Biochemist: What is the target, and where does the binder sit?

Structural biologist: It is bS6, a protein of the bacterial small ribosomal subunit. The site lies across its beta strands, taking in nearby loops and part of a helix.

Biochemist: The target sequence is: MSLYRATFALRPELEEEEKNSTVKEVQDFVVSQNGKIENVESGIQKFAFEVDKTNKGFFVSIIFEVDASKVDGIHQFLIKKRDIIRAMLTRQEIHLKNKDKGGKKDERIESGSPDRESRPRS

The starting minibinder, with 63 residues and three helices, is: QSRFMRMLMRDLQEAMSPKATIAAVRRKIARNRRLIRSDEDRADFAFYNMLMRMRIRELEAAQ

Co-folded model of the target and the binder:
């Protein structure tokens, strides 16, 4: 199994319940493919331009482990969902389990989202 | 998914390599910005740029 990141943008007109349902459906699909969710983060990001009369979108990033044979199916699931307008999926070539990420430095959080990749002492 | 988005995804995957440099990632961003031809391309690029800038922050933290 390898580590992957899927990042997707939701339609901006979705209500909160619709956003949560879509995120849950994606997580459930990954699990149904014998994947393991490592991290989920979300937030509002501004586009540089307007898209459908808005310049903002809600973004979700999911880090998960899954067998490489399942990746195309997960990608197709993302791009076929009506409420997802953009999606990208990449393989993480650097293993994250040796990084000091959030879980311990407590949070972090002041300088970024809880999903941020923890930095070494930089 | 558009052809532009597929090209951006390929560049994003290359930027995830442990061998990627910040300068190379910045050059990819600048080149792809010049290829924007439509409002759809601009929206695709905005999404890509967000992800590429996250990668730059990772590379900076690793220095």
């Amino acid at each position: 199994m390898s580590l992957y990141r899927a990042t997707f943008a939701l339609r901006p007109e979705l209500e909160e319940e619709e956003k949560n349902s879509t995120v849950k459906e994606v997580q459930d699909f990954v699990v149904s493919q014998n994947g393991k969710i490592e991290n989920v983060e979300s937030g509002i990001q501004k586009f540089a331009f307007e898209v459908d009369k808005t310049n903002k979108g809600f973004f979700v990033s999911i880090i998960f482990e899954v067998d490489a044979s399942k990746v195309d199916g997960i990608h197709q699931f993302l791009i076929k969902k009506r409420d997802i307008i953009r999606a990208m999926l990449t393989r993480q070539e650097i293993h994250l389990k040796n990084k000091d990420k959030g879980g311990k430095k407590d949070e972090r959080i002041e300088s970024g989202s809880p999903d941020r990749e923890s930095r070494p002492r930089s | 998914q558009s052809r532009f988005m597929r090209m951006l995804m390929r560049d994003l995957q290359e930027a995830m390599s442990p061998k990627a440099t910040i300068a190379a990632v910045r050059r990819k961003i600048a080149r792809n910005r010049r290829l924007i031809r439509s409002d759809e391309d601009r929206a695709d690029f905005a999404f890509y740029n967000m992800l590429m800038r996250m990668r730059i922050r990772e590379l900076e933290a690793a220095q």

Structural biologist: The structures and binding effects here are all computed, so treat them as plausible guesses rather than measurements. Each mutant is made from, and compared with, the best design so far, the template.

Biochemist: Is binding preserved in the E58D mutant?

Structural biologist: No, predicted binding is reduced. Glu58, on binder helix 3, forms a salt bridge with target Arg5. Aspartate keeps the charge but loses the bridge, probably because it is shorter. The binder also moves, shedding some helix 1 contacts.

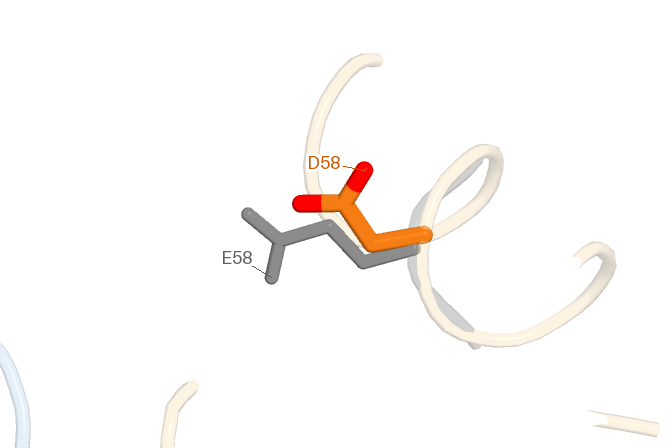
E58D, with the old binder overlaid on the new pose; old side chains are gray, new ones orange, and target residues, when close enough to appear, blue. Each close-up shows one of several predicted models, with close polar atoms joined by dashes; the description keeps to bonds found in a majority of the models.

Biochemist: Would you expect M9Q to help the binder engage?

Structural biologist: Yes, it should help greatly. Met9, on binder helix 1, rests against target His75 and Met88. Glutamine keeps the Met88 contact and hydrogen bonds to the backbone of target Leu89, which may explain the gain: an amide can pair with a strand's backbone as methionine cannot. In the adjusted pose, binder Ala46 also meets target Phe49. This becomes the template.

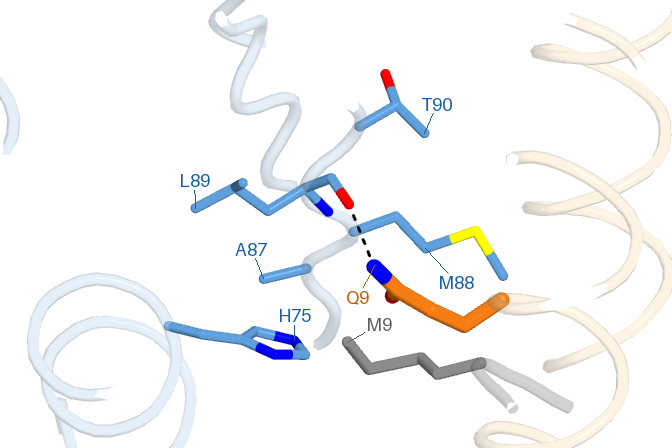
M9Q with target His75, Met88 and Leu89.

Biochemist: How do you rate M16I+T21F?

Structural biologist: Very harmful, most likely. Binder Met16, on helix 1, lies against target Thr90; isoleucine loses that contact and the binder repositions. Binder loop position 21 makes no lasting contact either way. The lost packing is a plausible cause, but neither edit is isolated.

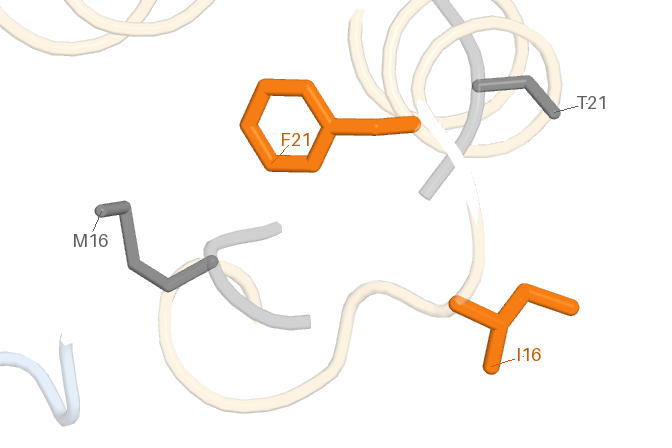
M16I+T21F, with the old binder overlaid on the new pose.

Biochemist: Does binding survive L12Q+Q13N+S38T?

Structural biologist: It is predicted to fall sharply. Binder Gln13, on helix 1, contacts target Thr90 and hydrogen bonds to the Arg91 backbone, while the shorter asparagine only grazes them. Binder position 12 still meets target Met88 and Thr90, though with a polar side chain, and loop position 38 stays off the interface. Either helix edit could be costly.

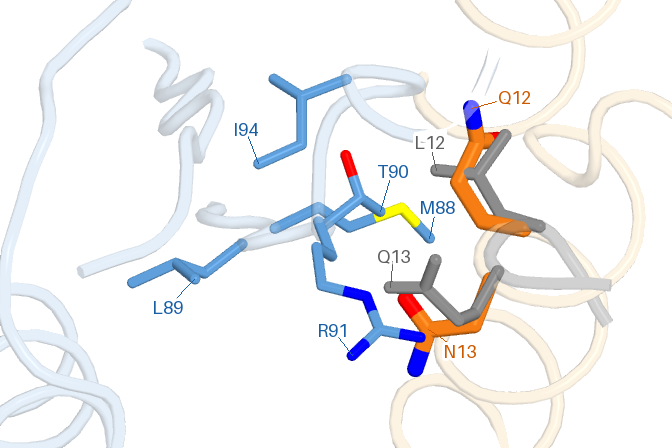
L12Q+Q13N with target Met88, Thr90 and Arg91.

Biochemist: Should N49R+M54Q help engagement?

Structural biologist: Yes, it should, though the contacts don't explain why. Both sit on binder helix 3. Position 49 goes from brushing target Ala48 and Phe49 to brushing only Ala48, and position 54 remains in faint contact with target Arg5. Both edits join the template.

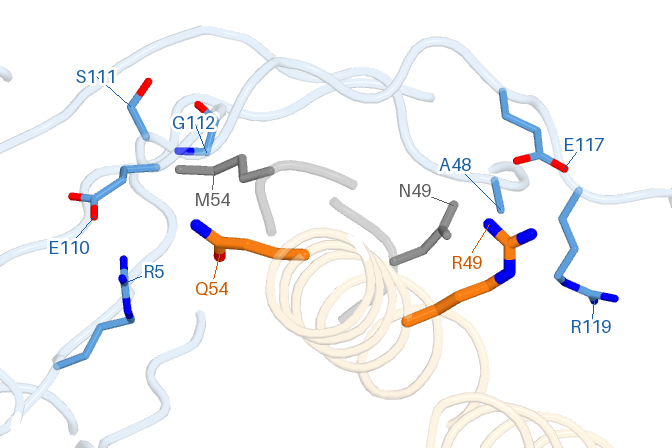
N49R+M54Q with target residues including Arg5 and Ala48.

Biochemist: What is your rating of L12Y?

Structural biologist: Probably harmful. Tyrosine lies against target Met88 and Thr90 just as leucine does, but the pose changes. The larger ring may be hard to accommodate among its present helix 1 neighbours.

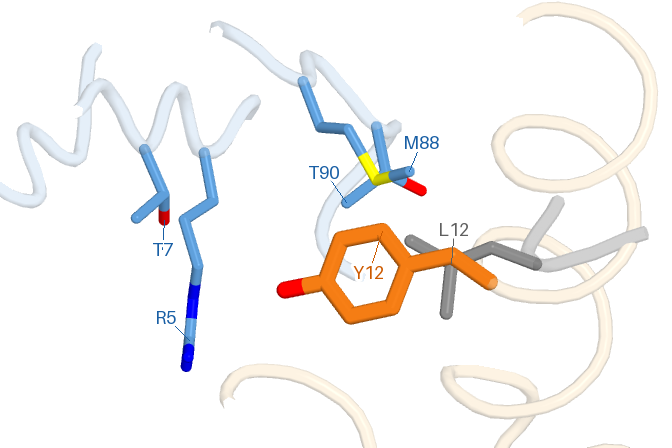
L12Y with target Met88 and Thr90.

Biochemist: Is binding maintained with Q13D+A30E?

Structural biologist: No, modelled binding drops. Binder Asp13 loses glutamine's packing against target Thr90 and Arg91, along with the hydrogen bond to the Arg91 backbone. Position 30, on binder helix 2, has no stable target contact before or after.

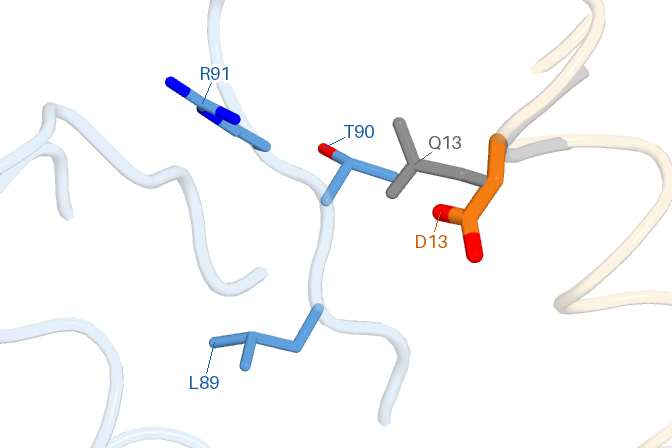
Q13D, from Q13D+A30E, with target Leu89, Thr90 and Arg91.

Biochemist: Would Q13D alone help?

Structural biologist: No, it should hinder engagement, so the penalty doesn't require A30E. The same contacts go, the binder moves, and its Ala46 leaves target Phe47. In this template, aspartate seems too short to take over glutamine's role.

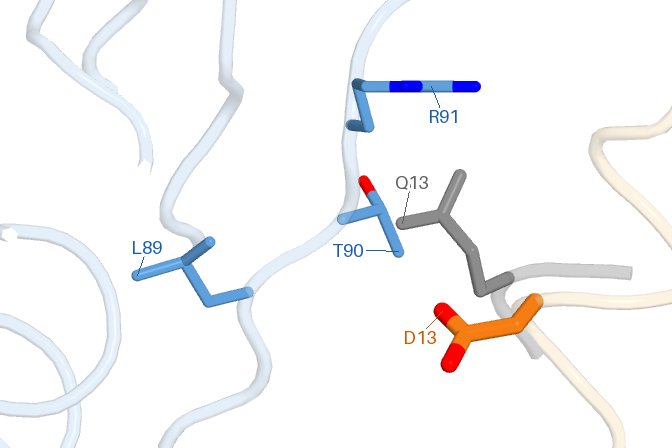
Q13D with target Leu89, Thr90 and Arg91.

Biochemist: Rate M5S+L8Y for me.

Structural biologist: Most likely very harmful. On binder helix 1, Met5 covers target Arg86 and Met88, whereas serine only skims nearby residues. Tyr8 loses even leucine's faint contact with target Met88. As the pose changes, binder Phe47 and Tyr48 come off Met88 too, and binder Leu12 leaves target Thr90, suggesting that the pair unsettles the central packing.

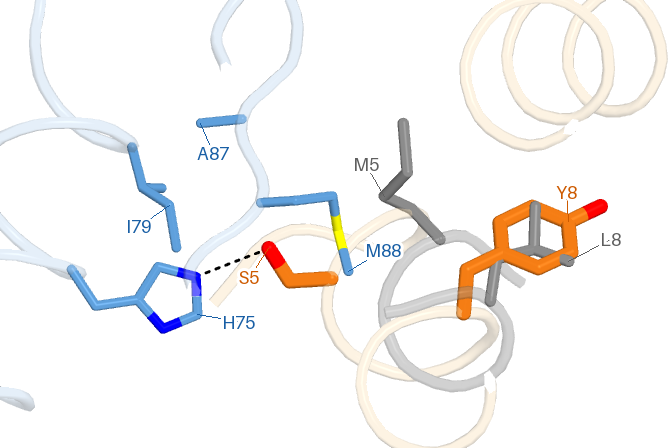
M5S+L8Y with target His75, Ile79, Ala87 and Met88, the old binder overlaid on the new pose.

Biochemist: Does A43K preserve binding?

Structural biologist: No, it is predicted to weaken it. Binder Ala43, on helix 3, lightly touches target Val51, Asp52 and Arg86. Lysine reaches target Phe49, but the binder shifts, separating its Ala46 from target Phe47 and its own Phe47 from target Ala9. The added bulk may displace more useful packing.

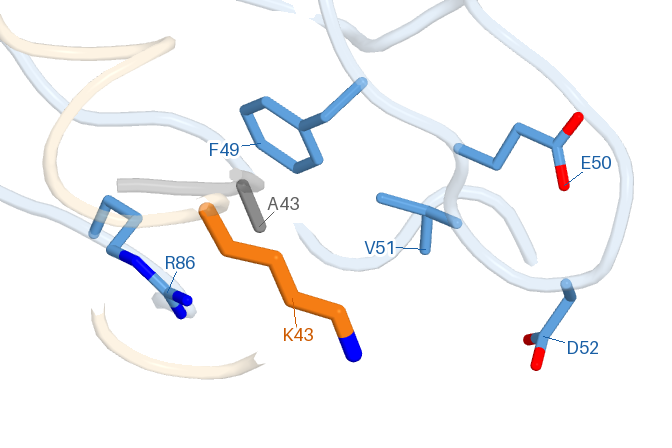
A43K with target Phe49, Val51, Asp52 and Arg86.

Biochemist: Do you expect A43I+L51V to help?

Structural biologist: No, it should hinder binding. Binder Ile43 gains contacts with target Phe49 and Arg86, and binder Glu40 forms a salt bridge to that arginine. But shortening Leu51, also on binder helix 3, gives up target Met88 and keeps only Thr7. That loss or crowding at position 43 might outweigh the gains.

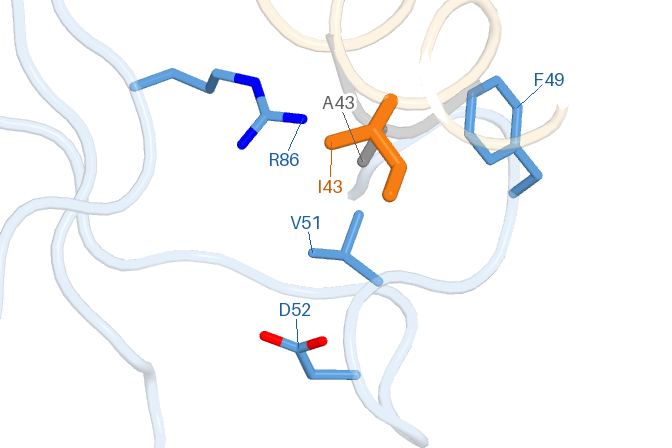
A43I with target Phe49 and Arg86.

Biochemist: How would you judge M16F?

Structural biologist: Very harmful, in all likelihood. The ring still meets target Thr90, but the binder moves and its Gln13 loses both packing and the backbone hydrogen bond at target Arg91. A rigid, bulky replacement can apparently keep its own contact while spoiling a neighbour's.

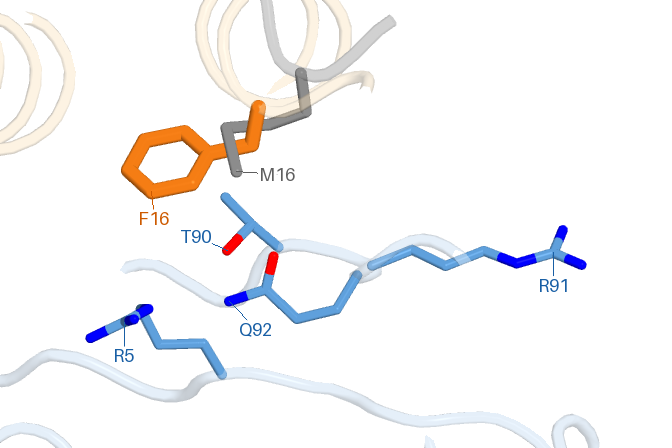
M16F with target Thr90 and Arg91.

Biochemist: Is binding preserved in F47Y+R49K+R53K?

Structural biologist: No, it is expected to be far weaker. Binder Phe47, on helix 3, nestles among target Thr7, Phe8, Ala9, Phe59, Arg86, Ala87 and Met88. Tyrosine hydrogen bonds to the Thr7 backbone and meets target Phe47, but loses Phe8, Ala9, Phe59 and Ala87 in an altered pose. Neither lysine holds a target contact. I suspect the hydroxyl fits poorly, though that edit isn't isolated.

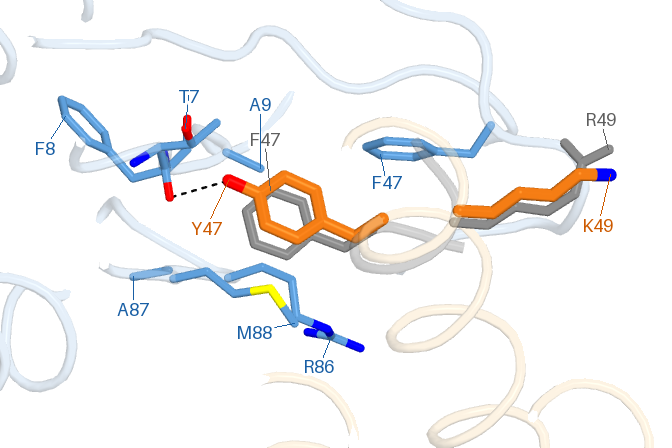
F47Y+R49K with target Thr7, Phe8, Ala9, Phe47 and Met88.

Biochemist: Would E58Q+A62I improve engagement?

Structural biologist: No, it should impair it. Neutral glutamine loses the salt bridge to target Arg5 and the pose changes, while binder position 62, near the end of helix 3, stays unengaged. Together with E58D, this suggests that both charge and reach matter at position 58.

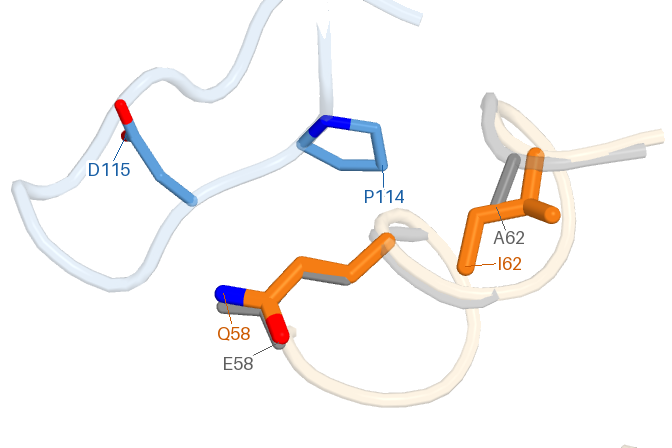
E58Q+A62I with target Pro114 and Asp115, the old binder overlaid on the new pose.

Biochemist: How does L12I+I36V+Y48T rate?

Structural biologist: Probably very harmful. Binder Ile12 keeps target Met88 but loses Thr90, and Thr48, on binder helix 3, hardly reaches the Met88 that tyrosine covers. Binder loop position 36 stays off the interface. The binder resettles, pulling its Met5 off Met88 and its Ala46 off target Phe47. Thinner packing around Met88 is a likely cause.

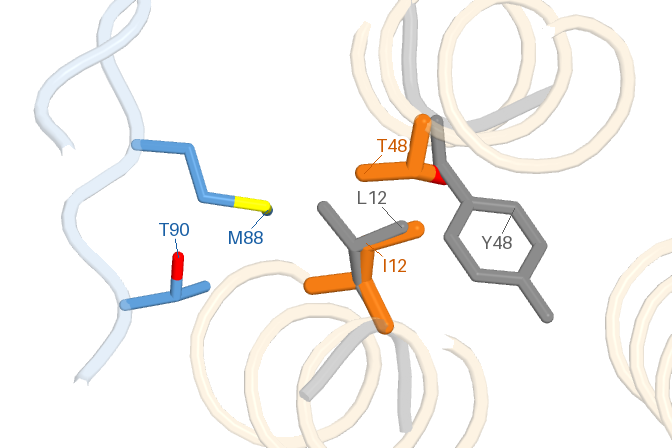
L12I+Y48T with target Met88 and Thr90, the old binder overlaid on the new pose.

Biochemist: Does binding hold up with P18K?

Structural biologist: Yes, it is essentially preserved in the prediction. Binder Pro18, in a loop, touches target Glu93. Lysine keeps that contact and adds a backbone hydrogen bond, with no clear benefit. The template keeps proline.

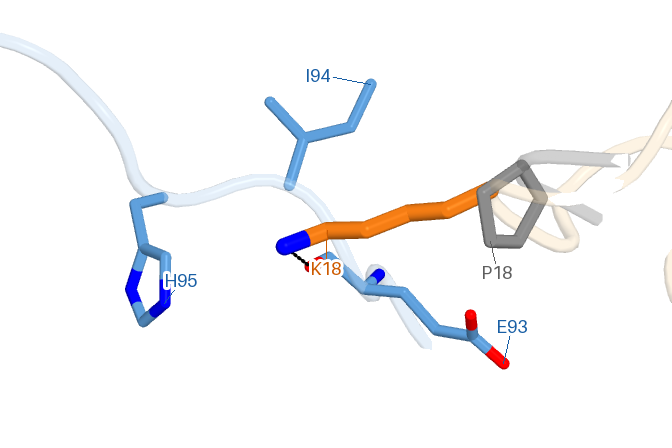
P18K with target Glu93, Ile94 and His95.

Biochemist: Would you expect F47Q to help?

Structural biologist: No, it should hinder engagement severely. Glutamine hydrogen bonds to the target's Thr7 backbone and still meets Phe59, Arg86 and Met88, but loses Phe8, Ala9 and Ala87 as the binder moves. As with tyrosine, a new polar bond seems poor compensation for phenylalanine's fit.

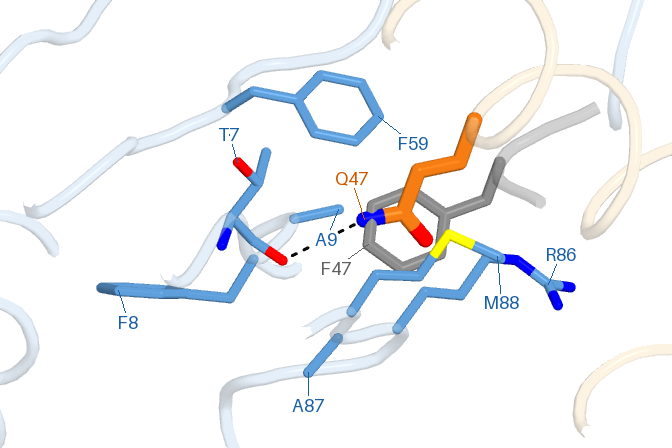
F47Q with target Thr7, Phe8, Ala9, Phe59 and Met88.

Biochemist: What is your assessment of L12Y+Q13D+M16H?

Structural biologist: Beneficial, most likely. In a shifted pose, binder Tyr12 retains target Met88 and Thr90, and binder His16 retains Thr90. Binder Asp13 gives up target Arg91 but now hydrogen bonds to Thr90. L12Y and Q13D each fare worse alone, so these helix neighbours may fit cooperatively, though histidine's own contribution is unknown. This becomes the template.

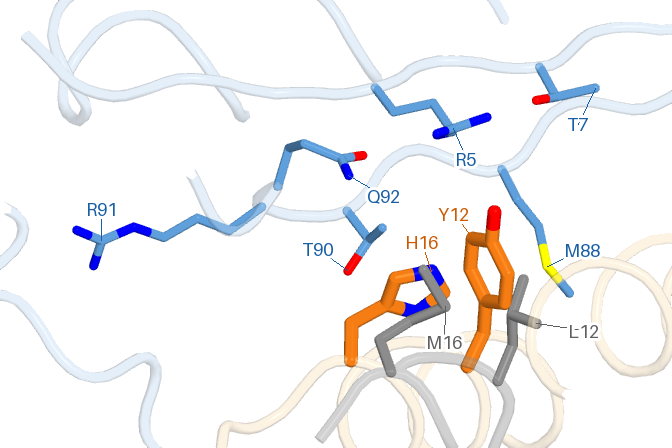
L12Y+M16H with target Met88, Thr90 and Arg91.

Biochemist: Is binding retained with L8E+R49K?

Structural biologist: No, predicted binding is much reduced. Binder Glu8 presses against target Met88, which leucine only brushes, and binder Lys49 loses a faint contact with target Ala48. The binder moves, bringing its Met5 onto target Ala87 and its Tyr12 onto target Tyr4 and Val71. However, its Met5 and Gln9 leave Met88, and the hydrogen bond to target Leu89 breaks. A charge beside that nonpolar patch may be responsible, though R49K could contribute.

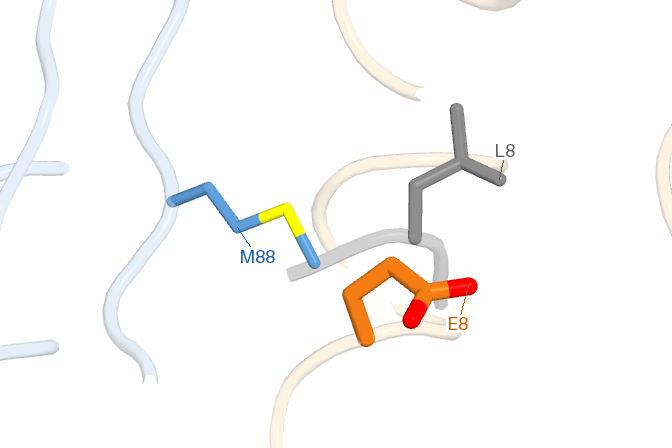
L8E with target Met88, the old binder overlaid on the new pose.

Biochemist: Which design is best overall?

Structural biologist: The one carrying M9Q+L12Y+Q13D+M16H+N49R+M54Q. It is predicted to bind far better than the start, and its interface is modelled with confidence.

Its sequence is: QSRFMRMLQRDYDEAHSPKATIAAVRRKIARNRRLIRSDEDRADFAFYRMLMRQRIRELEAAQ

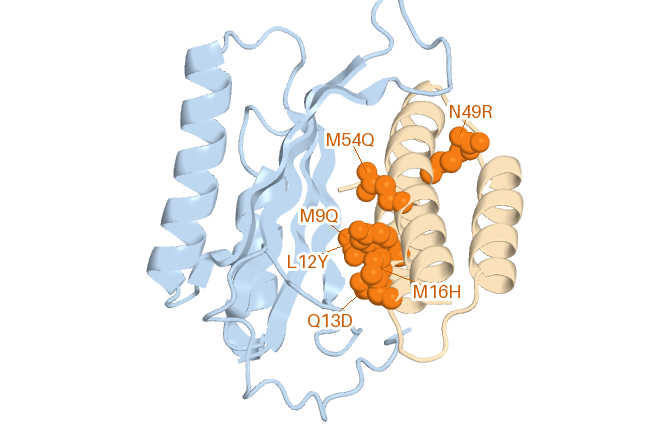
The final complex, with the target pale blue, the binder pale orange and side chains that differ from the start as orange spheres.

Biochemist: So what does this target want from a binder?

Structural biologist: The predictions favor nonpolar packing around target Met88, flanked by well-placed polar contacts. On binder helix 3, that means Phe47 against the strands, supported by large side chains like Tyr48 and Leu51, with a small residue at 43. Binder Asp44 and Glu58 supply salt bridges to target Arg86 and Arg5, respectively.

On binder helix 1, they favor Met5 for packing and Gln9 for its bond to the target's Leu89 backbone. The binder's Tyr12, Asp13 and His16 are favored as a set around target Thr90.

They argue against polar replacements for binder Phe47, shortening or neutralizing Glu58, phenylalanine at 16, and making L12Y or Q13D alone. Mutants that lose packing around target Met88 fare poorly in the predictions, even when they gain contacts elsewhere.